Tuning an antibody against spider Dscam2

The starting design is an antibody Fv that rests heavy-chain and light-chain loops on a patch of strands and loops in Down syndrome cell adhesion molecule-like protein Dscam2, from Araneoidea spiders. All structures and outcomes here are computed, with each change judged from a predicted interface and nothing measured.

Target: MSSIGITLFNFILTFYLTGTCDINRKDARGPVFRMEPPSRVEFSNNSGSELRCSADGYPQPRLTWLTREGTPARDVPGLRYTRSDGTLVFSPFPRSEYRQDIHDAVYQCSASNPAGTILSREVHVRGGMDFIC

Starting design: VH: QVQLVQSGAELKKPGASVKLSCKASGYTSKFQLISWVKQATGQGLEWIGEIHPLYGPPYYNEKFKGRATLTADKSTSTAYMELRSLRSEDSAVYFCARIGVAGDLDIWGTGTTVTVSS VL: DIQMTQSPSSLSASVGDRVTITCKASDHVNNYVAWYQQKPGQAPRLLISGYDYLQTGVPSRFSGSGTGKDYTLTISSLQPEDFATYYCQQSHRAPATFGGGTKVEIK

Modelled complex:
């Protein structure tokens, strides 16, 4: 029996045997990006910037931002944070607070729900350069 | 399936050092972000730090900075935690765990018991 | 550092009871909250990520909710296998701190 055939059979059998299904998993539809950020973003330390990302799916996908492949873009007070709507924000900052691992780095948006996880295109960020804009 | 295999139990005297290992196996692990967590007997969970095997440097909880050193060997998919100048309060189970895309710890090792006694 | 204040520290309940455990963050954590179950002698098990996303294989009687700084784990109808210690964790800002834990005991 092929792996595809086994997978479909197990799904049907589980549904009949439990008498109830986890509604979220039964009805889940995997994420699809509605908007991906541009592949390059440059900004000055005086302006900051924002990266926007959105996705559709059921249940509604959760958006998270990643640095280096798979690393969560955690909050760095005064420099970088994520809004509840999934926007990654680079705050304006003094030149002395420049960090290469934040301001000259590659980012990706991740969209995830029970049906799956997808990654956006890579975003090459270069910030904190006075001569930009 | 990704599994985190931790090194065996350690019995140490005060002032010694211990180096614990956490080896990832199964699904590709070239970019696994690993967290270390302490749990003293009958106590809660305490976050020690995290390391990416490829993209160091590690990040530490201030309580452990200066005594803990996190390292990784990407060729063997193994993360390490060294704890120096051991004290009796370092007696605990030490877990490694994989950090998922949401920052949650989705895969845990079985833990390594460290006992520090005179 | 962001502190996670978990309450209660322990509770006694009977099979079938609805159990509610809360975690209050000292700063906004943008819904980056996870919940773990731990039984004696075992590693913790992830139940919920992202404050309300139930993990594969976790029974639907477990649910998460919350906003801003206040997050809740609910067990709608306690089962014998649910007697354990539960922990919240924020992952918004490093260090990714845990709550103090809630021991759920049989009454």
């Amino acid at each position: 029996m092929s792996s595809i055939g086994i997978t479909l059979f197990n799904f049907i059998l589980t549904f009949y045997l439990t008498g109830t299904c986890d509604i979220n998993r039964k009805d889940a539809r995997g994420p699809v990006f509605r908007m991906e950020p541009p592949s390059r973003v440059e900004f000055s330390n005086n302006s900051g910037s924002e990266l926007r990302c959105s996705a559709d799916g059921y249940p509604q996908p959760r958006l998270t931002w990643l640095t280096r492949e798979g690393t969560p873009a955690r909050d760095v007070p005064g420099l970088r944070y994520t809004r509840s709507d999934g926007t990654l924000v680079f705050s304006p900052f003094p030149r002395s607070e420049y960090r290469q691992d934040i301001h000259d780095a590659v980012y990706q948006c991740s969209a995830s729900n029970p049906a799956g996880t997808i990654l956006s295109r890579e975003v090459h960020v270069r910030g904190g350069m006075d001569f930009i804009c | 399936q990704v599994q985190l295999v931790q090194s065996g139990a350690e019995l140490k005297k005060p002032g010694a050092s211990v180096k614990l290992s956490c080896k990832a196996s199964g699904y590709t692990s070239k970019f696994q972000l690993i967290s270390w967590v302490k749990q003293a007997t009958g106590q809660g969970l305490e976050w020690i730090g995290e390391i990416h095997p490829l993209y160091g440097p590690p990040y530490y909880n201030e309580k452990f900075k200066g005594r803990a050193t996190l390292t990784a060997d990407k060729s063997t998919s193994t993360a390490y935690m060294e704890l120096r100048s051991l004290r009796s309060e370092d007696s605990a189970v030490y877990f490694c765990a994989r950090i998922g895309v949401a920052g949650d710890l989705d895969i845990w090792g079985t833990g390594t018991t460290v006992t520090v006694s005179s | 550092d962001i502190q996670m204040t978990q309450s209660p520290s322990s509770l006694s309940a009977s099979v079938g009871d609805r159990v509610t455990i809360t975690c209050k963050a000292s700063d906004h954590v943008n819904n980056y909250v996870a919940w773990y179950q731990q039984k004696p002698g075992q590693a913790p098990r992830l139940l919920i990520s992202g404050y309300d996303y139930l993990q594969t294989g976790v029974p639907s009687r477990f649910s998460g909710s919350g906003t801003g700084k206040d997050y809740t784990l609910t067990i709608s109808s306690l089962q014998p296998e649910d007697f354990a210690t539960y922990y919240c964790q924020q992952s918004h800002r490093a260090p990714a701190t845990f709550g103090g834990g809630t021991k759920v005991e049989i009454k």

Numbering runs sequentially along each chain, with no antibody scheme applied. The heavy chain covers target L66, R68, E69, T71 and P72, while the light chain reaches target R62, T64, D75 and the backbone from T82 to S84. The chains meet at target R74, which forms a salt bridge with heavy-chain E50 and a hydrogen bond with the backbone of light-chain S91. Each round starts from the incumbent, the best design so far.

Round 1. What happens with heavy-chain V101A plus light-chain N30P and S91N? V101 lies against target L66, and its backbone hydrogen-bonds to target T64. N30 bonds to the target backbone from T82 to S84, and S91 holds target R74. Result: the variant ranks far worse and cannot be placed reliably on the target. Alanine offers less hydrophobic surface and proline lacks asparagine's amide, but any of the three changes could be responsible.

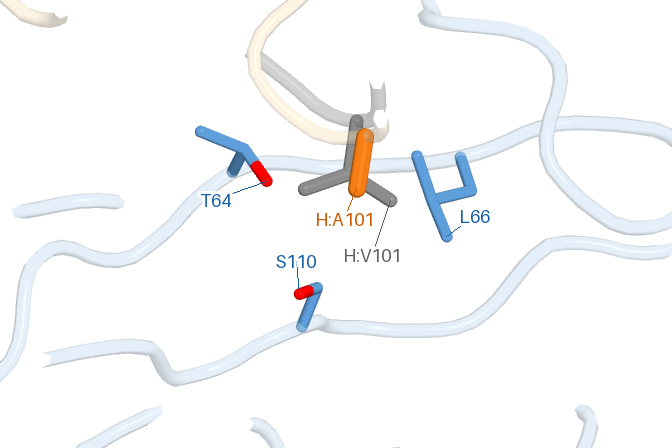
Heavy-chain V101A overlaid on the earlier pose, with the old side chain gray, the new one orange, and target T64, L66 and S110 blue. The close-ups each come from a single predicted structure, whose polar contacts are dashed; the text follows the consensus of the predictions, so the two can differ.

Round 2. How about heavy-chain V101I with light-chain H92K and A94L? V101 contacts target T64 and L66, H92 leans on target D75 and pairs backbones with it, and A94 grazes target R74. Result: this ranks far better and becomes the incumbent. K92 keeps the backbone pairing and adds a salt bridge to D75 and hydrogen bonds to target T82. L94 lies along R74, and I101 stays against L66 without the T64 bond. Elsewhere in the light chain, S49 gains a bond to target R62, while N30 loses its T82 bond and R93 its D75 salt bridge. Fuller packing and lysine's reach probably help, though the credit cannot be divided.

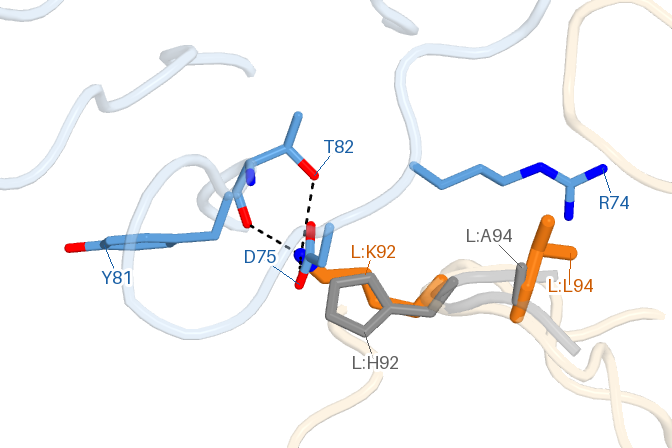
Light-chain H92K and A94L with target R74, D75, Y81 and T82.

Round 3. What do light-chain L94E and A96S do? L94 rests against target R74, which A96 only brushes. Result: the design ranks far worse, with no dependable placement. Glutamate might seem a natural partner for arginine, but this spot may need nonpolar contact, especially as heavy-chain E50 already supplies a countercharge.

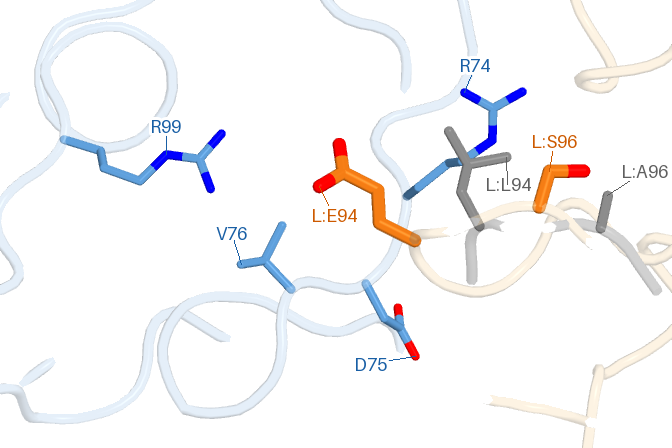
Light-chain L94E and A96S near target R74, D75, V76 and R99.

Round 4. How do light-chain S91E and L94F fare? Both old residues contact target R74, serine through its backbone and leucine by packing. Result: they rank far worse. E91 keeps the backbone bond, and F94 meets target R74 and V76 and pairs backbones with target D75. Heavy-chain Y59 also gains contacts, while light-chain S49 loses its bond to target R62. These contacts do not explain the drop; crowding or a partly buried glutamate might.

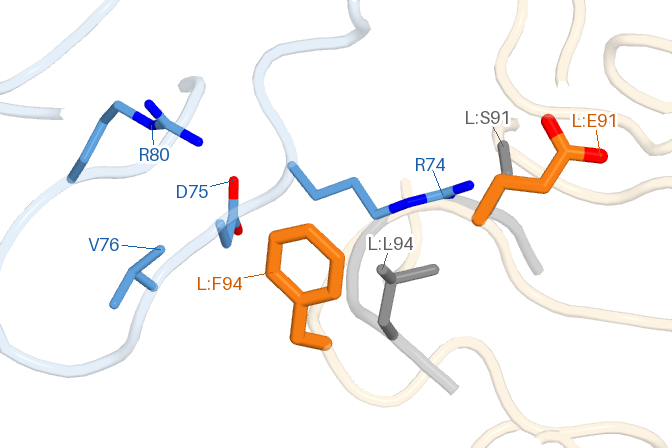
Light-chain S91E and L94F with target R74, D75, V76 and R80.

Round 5. What follows from heavy-chain E50D and L54N? E50 pairs with the charge of target R74, and L54 skims target E69. Result: the ranking is about the same, so the incumbent stays. D50 keeps the salt bridge, suggesting that a shorter acid can reach. N54 has no lasting contact, heavy-chain H52 settles against E69, and light-chain S49 loses its bond to target R62.

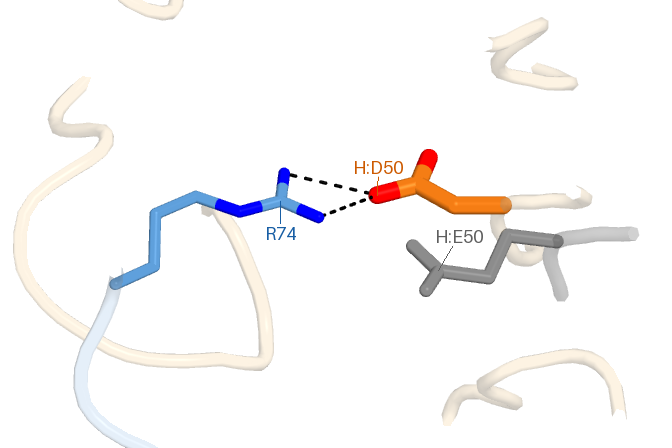
Heavy-chain E50D beside target R74.

Round 6. What about heavy-chain Q32N and I99V? Q32 has no consistent target contact, and I99 lightly touches target P72 and R74. Result: the pair ranks better and is carried forward. V99 now sits against P72, N32 stays out of steady contact, and the backbone of light-chain N31 gains a bond to target R62. The smaller valine may let the loop seat more closely, though N32 could contribute indirectly.

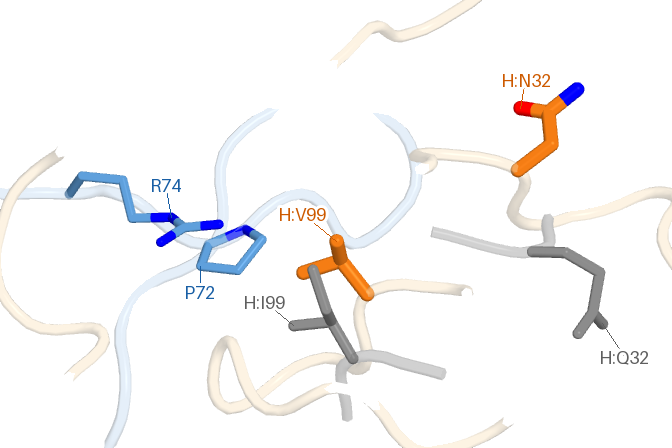
Heavy-chain I99V and Q32N with target P72 and R74.

Round 7. Where do heavy-chain L33M and A102P lead? L33 presses on target T71, and A102 just reaches target R62. Result: the variant ranks worse. M33 keeps T71, P102 meets target T64, and light-chain Y53 adds target N113. The contacts give no clear cause, but proline may constrain the loop awkwardly, or flexible methionine may fit less well.

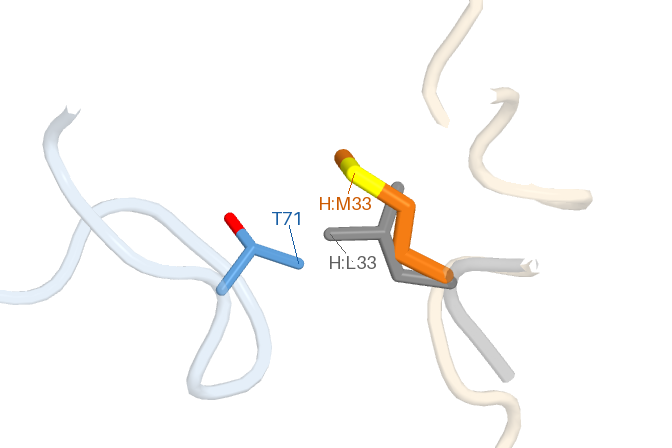
Heavy-chain L33M beside target T71, with the old binder overlaid on the new pose.

Round 8. What if heavy-chain E50D comes with heavy-chain Y55Q? E50 bridges to target R74, and Y55 lies across target R68 and E69. Result: this combination ranks worse. The salt bridge survives, but Q55 contacts only E69. Since E50D was tolerated in round 5, glutamine is the likelier cause, although neither change is tested alone.

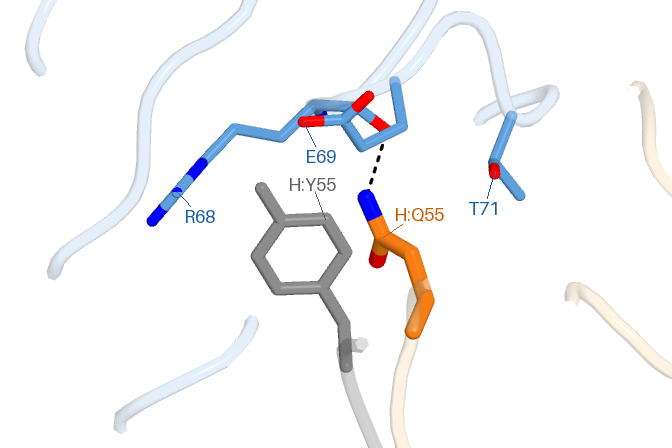
Heavy-chain Y55Q with target R68, E69 and T71.

Round 9. How does the design respond to light-chain Y32Q and L94E? Y32 brushes target R62 through W65 and T82, while L94 lies along target R74. Result: it ranks far worse, and its position on the target is uncertain. The echo of round 3 casts suspicion on E94, though losing the broad tyrosine ring may also matter.

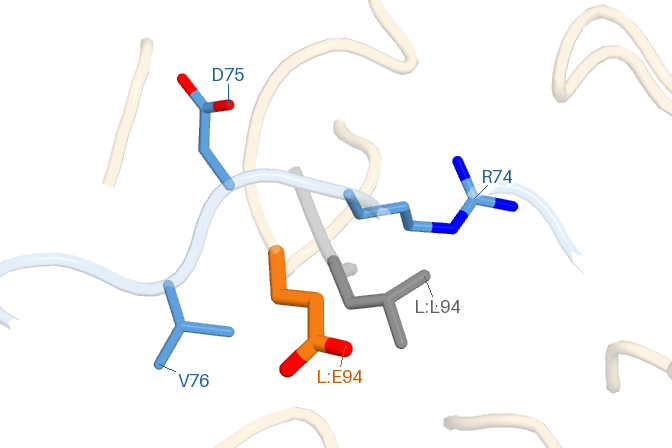
Light-chain L94E near target R74, D75 and V76.

Round 10. What comes of heavy-chain K30Y and G100Q? K30 makes glancing contact with target E69, as G100 does with target P72. Result: the variant ranks about level, and neither change is kept. Both contacts remain marginal, while heavy-chain L33 picks up P72. The added bulk apparently finds little to engage.

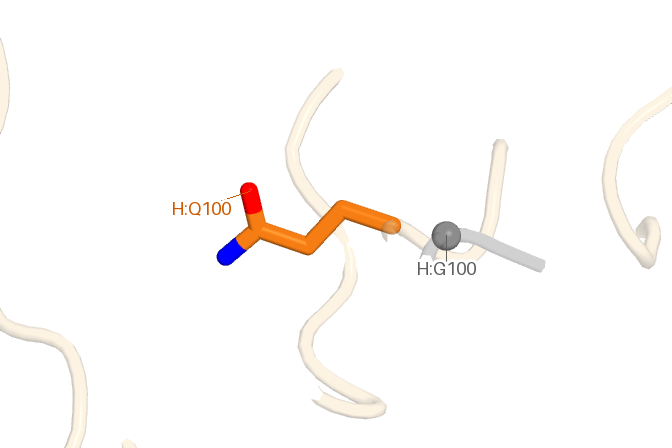
Heavy-chain G100Q, with no target residue close enough to draw.

Round 11. How do heavy-chain Y55S and light-chain K92Y play out? Y55 covers target R68 and E69. K92 has a salt bridge and backbone pairing with target D75, plus a bond to the backbone of target T82. Result: the design ranks better and takes over as incumbent. Y92 gives up the salt bridge but keeps those hydrogen bonds and lies against both D75 and T82. Light-chain N30 and Y32 also gain contacts with T82. S55 hardly reaches E69, but heavy-chain H52 now bonds to that residue's backbone. A closer fit around T82 plausibly outweighs the lost charge pair, though S55 may share the credit.

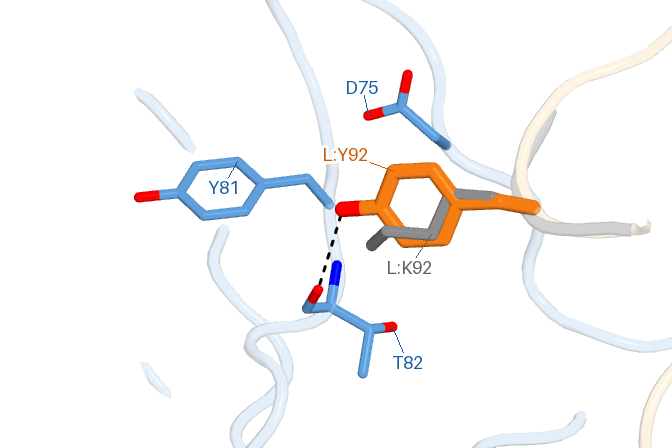
Light-chain K92Y with target D75, Y81 and T82, the old binder overlaid on the new pose.

Round 12. What is the effect of light-chain Y53N, T56I and S91D? Y53 rests on target R62 and bonds to the backbone of target Q60 and R62. T56 has no stable contact, and the S91 backbone bonds to target R74. Result: the trio ranks far worse, leaving no trustworthy pose. Asparagine probably cannot match tyrosine's reach, and this is another poorly ranked design with a larger residue at light-chain 91.

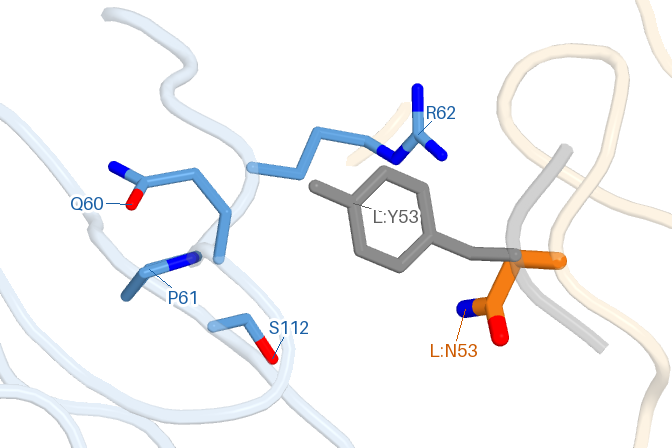
Light-chain Y53N near target Q60, P61, R62 and S112.

Round 13. What do heavy-chain S55N and light-chain T56F bring? S55 grazes target E69, and T56 makes no regular contact. Result: the ranking hardly moves, and the incumbent holds. N55 touches target R68 and E69 and bonds to the R68 backbone, while F56 finds no steady partner. Extra contact with R68 appears to be worth little here.

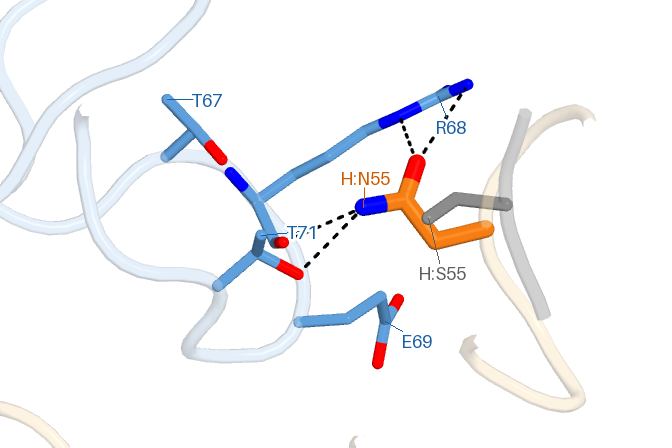
Heavy-chain S55N with target T67, R68, E69 and T71.

Round 14. What about heavy-chain S55Q with light-chain N31W and Y92W? S55 skims target E69, N31 skims target S84, and Y92 spans target D75 and T82. Result: the variant ranks far worse. Q55 meets E69 and W31 meets target R62. W92 adds target Y81 but loses the bond to the T82 backbone. Elsewhere in the light chain, Y32 no longer rests on T82, D52 forms a salt bridge with R62, and Y53 reaches target N113. Two bulky tryptophans may disturb the fit around T82, but no single change is isolated.

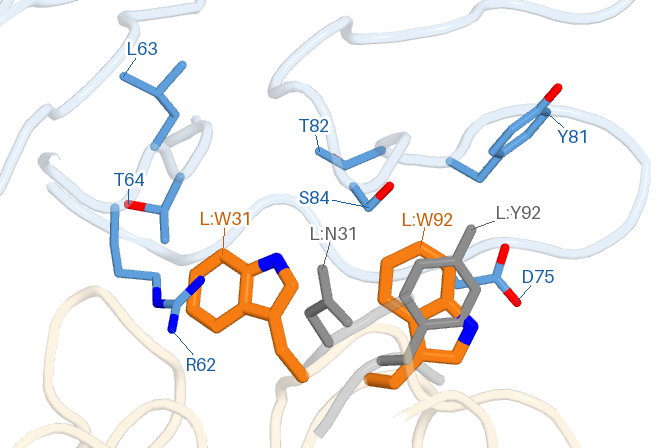
Light-chain Y92W and N31W with target R62, D75, Y81, T82 and S84.

The best design is the one from round 11. It carries heavy-chain Q32N, Y55S, I99V and V101I, plus light-chain H92Y and A94L. It ranks far better than the start, and its interface is predicted with confidence.

Final design: VH: QVQLVQSGAELKKPGASVKLSCKASGYTSKFNLISWVKQATGQGLEWIGEIHPLSGPPYYNEKFKGRATLTADKSTSTAYMELRSLRSEDSAVYFCARVGIAGDLDIWGTGTTVTVSS VL: DIQMTQSPSSLSASVGDRVTITCKASDHVNNYVAWYQQKPGQAPRLLISGYDYLQTGVPSRFSGSGTGKDYTLTISSLQPEDFATYYCQQSYRLPATFGGGTKVEIK

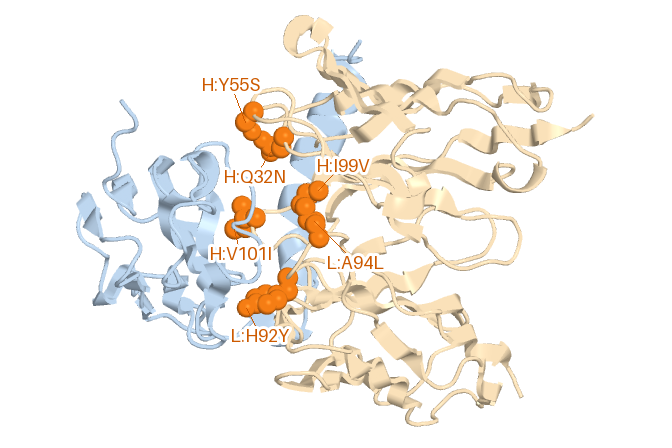
The final complex, with the target pale blue, the binder pale orange and side chains that differ from the start as orange spheres.

The predictions favor a binder built around target R74, D75 and T82. That means an acid at heavy-chain 50 and, in the light chain, a small serine at 91, a tyrosine at 92 that both packs and hydrogen-bonds, arginine at 93 and a medium-sized nonpolar leucine at 94. Light-chain N30 and Y32 support the contact with target T82, while light-chain S49 and Y53 hold target R62. Aliphatic side chains at heavy-chain 33, 99 and 101 suit the surface formed by target T71, P72 and L66, and heavy-chain 55 can be small and polar.

The predictions disfavor designs with larger residues at light-chain 91, glutamate at light-chain 94, added tryptophans at light-chain 31 and 92, new prolines in contact loops, or loss of the light-chain tyrosines at 32 and 53. Because every change came with others, these are clues about individual positions, and added contacts alone do not ensure a better ranking.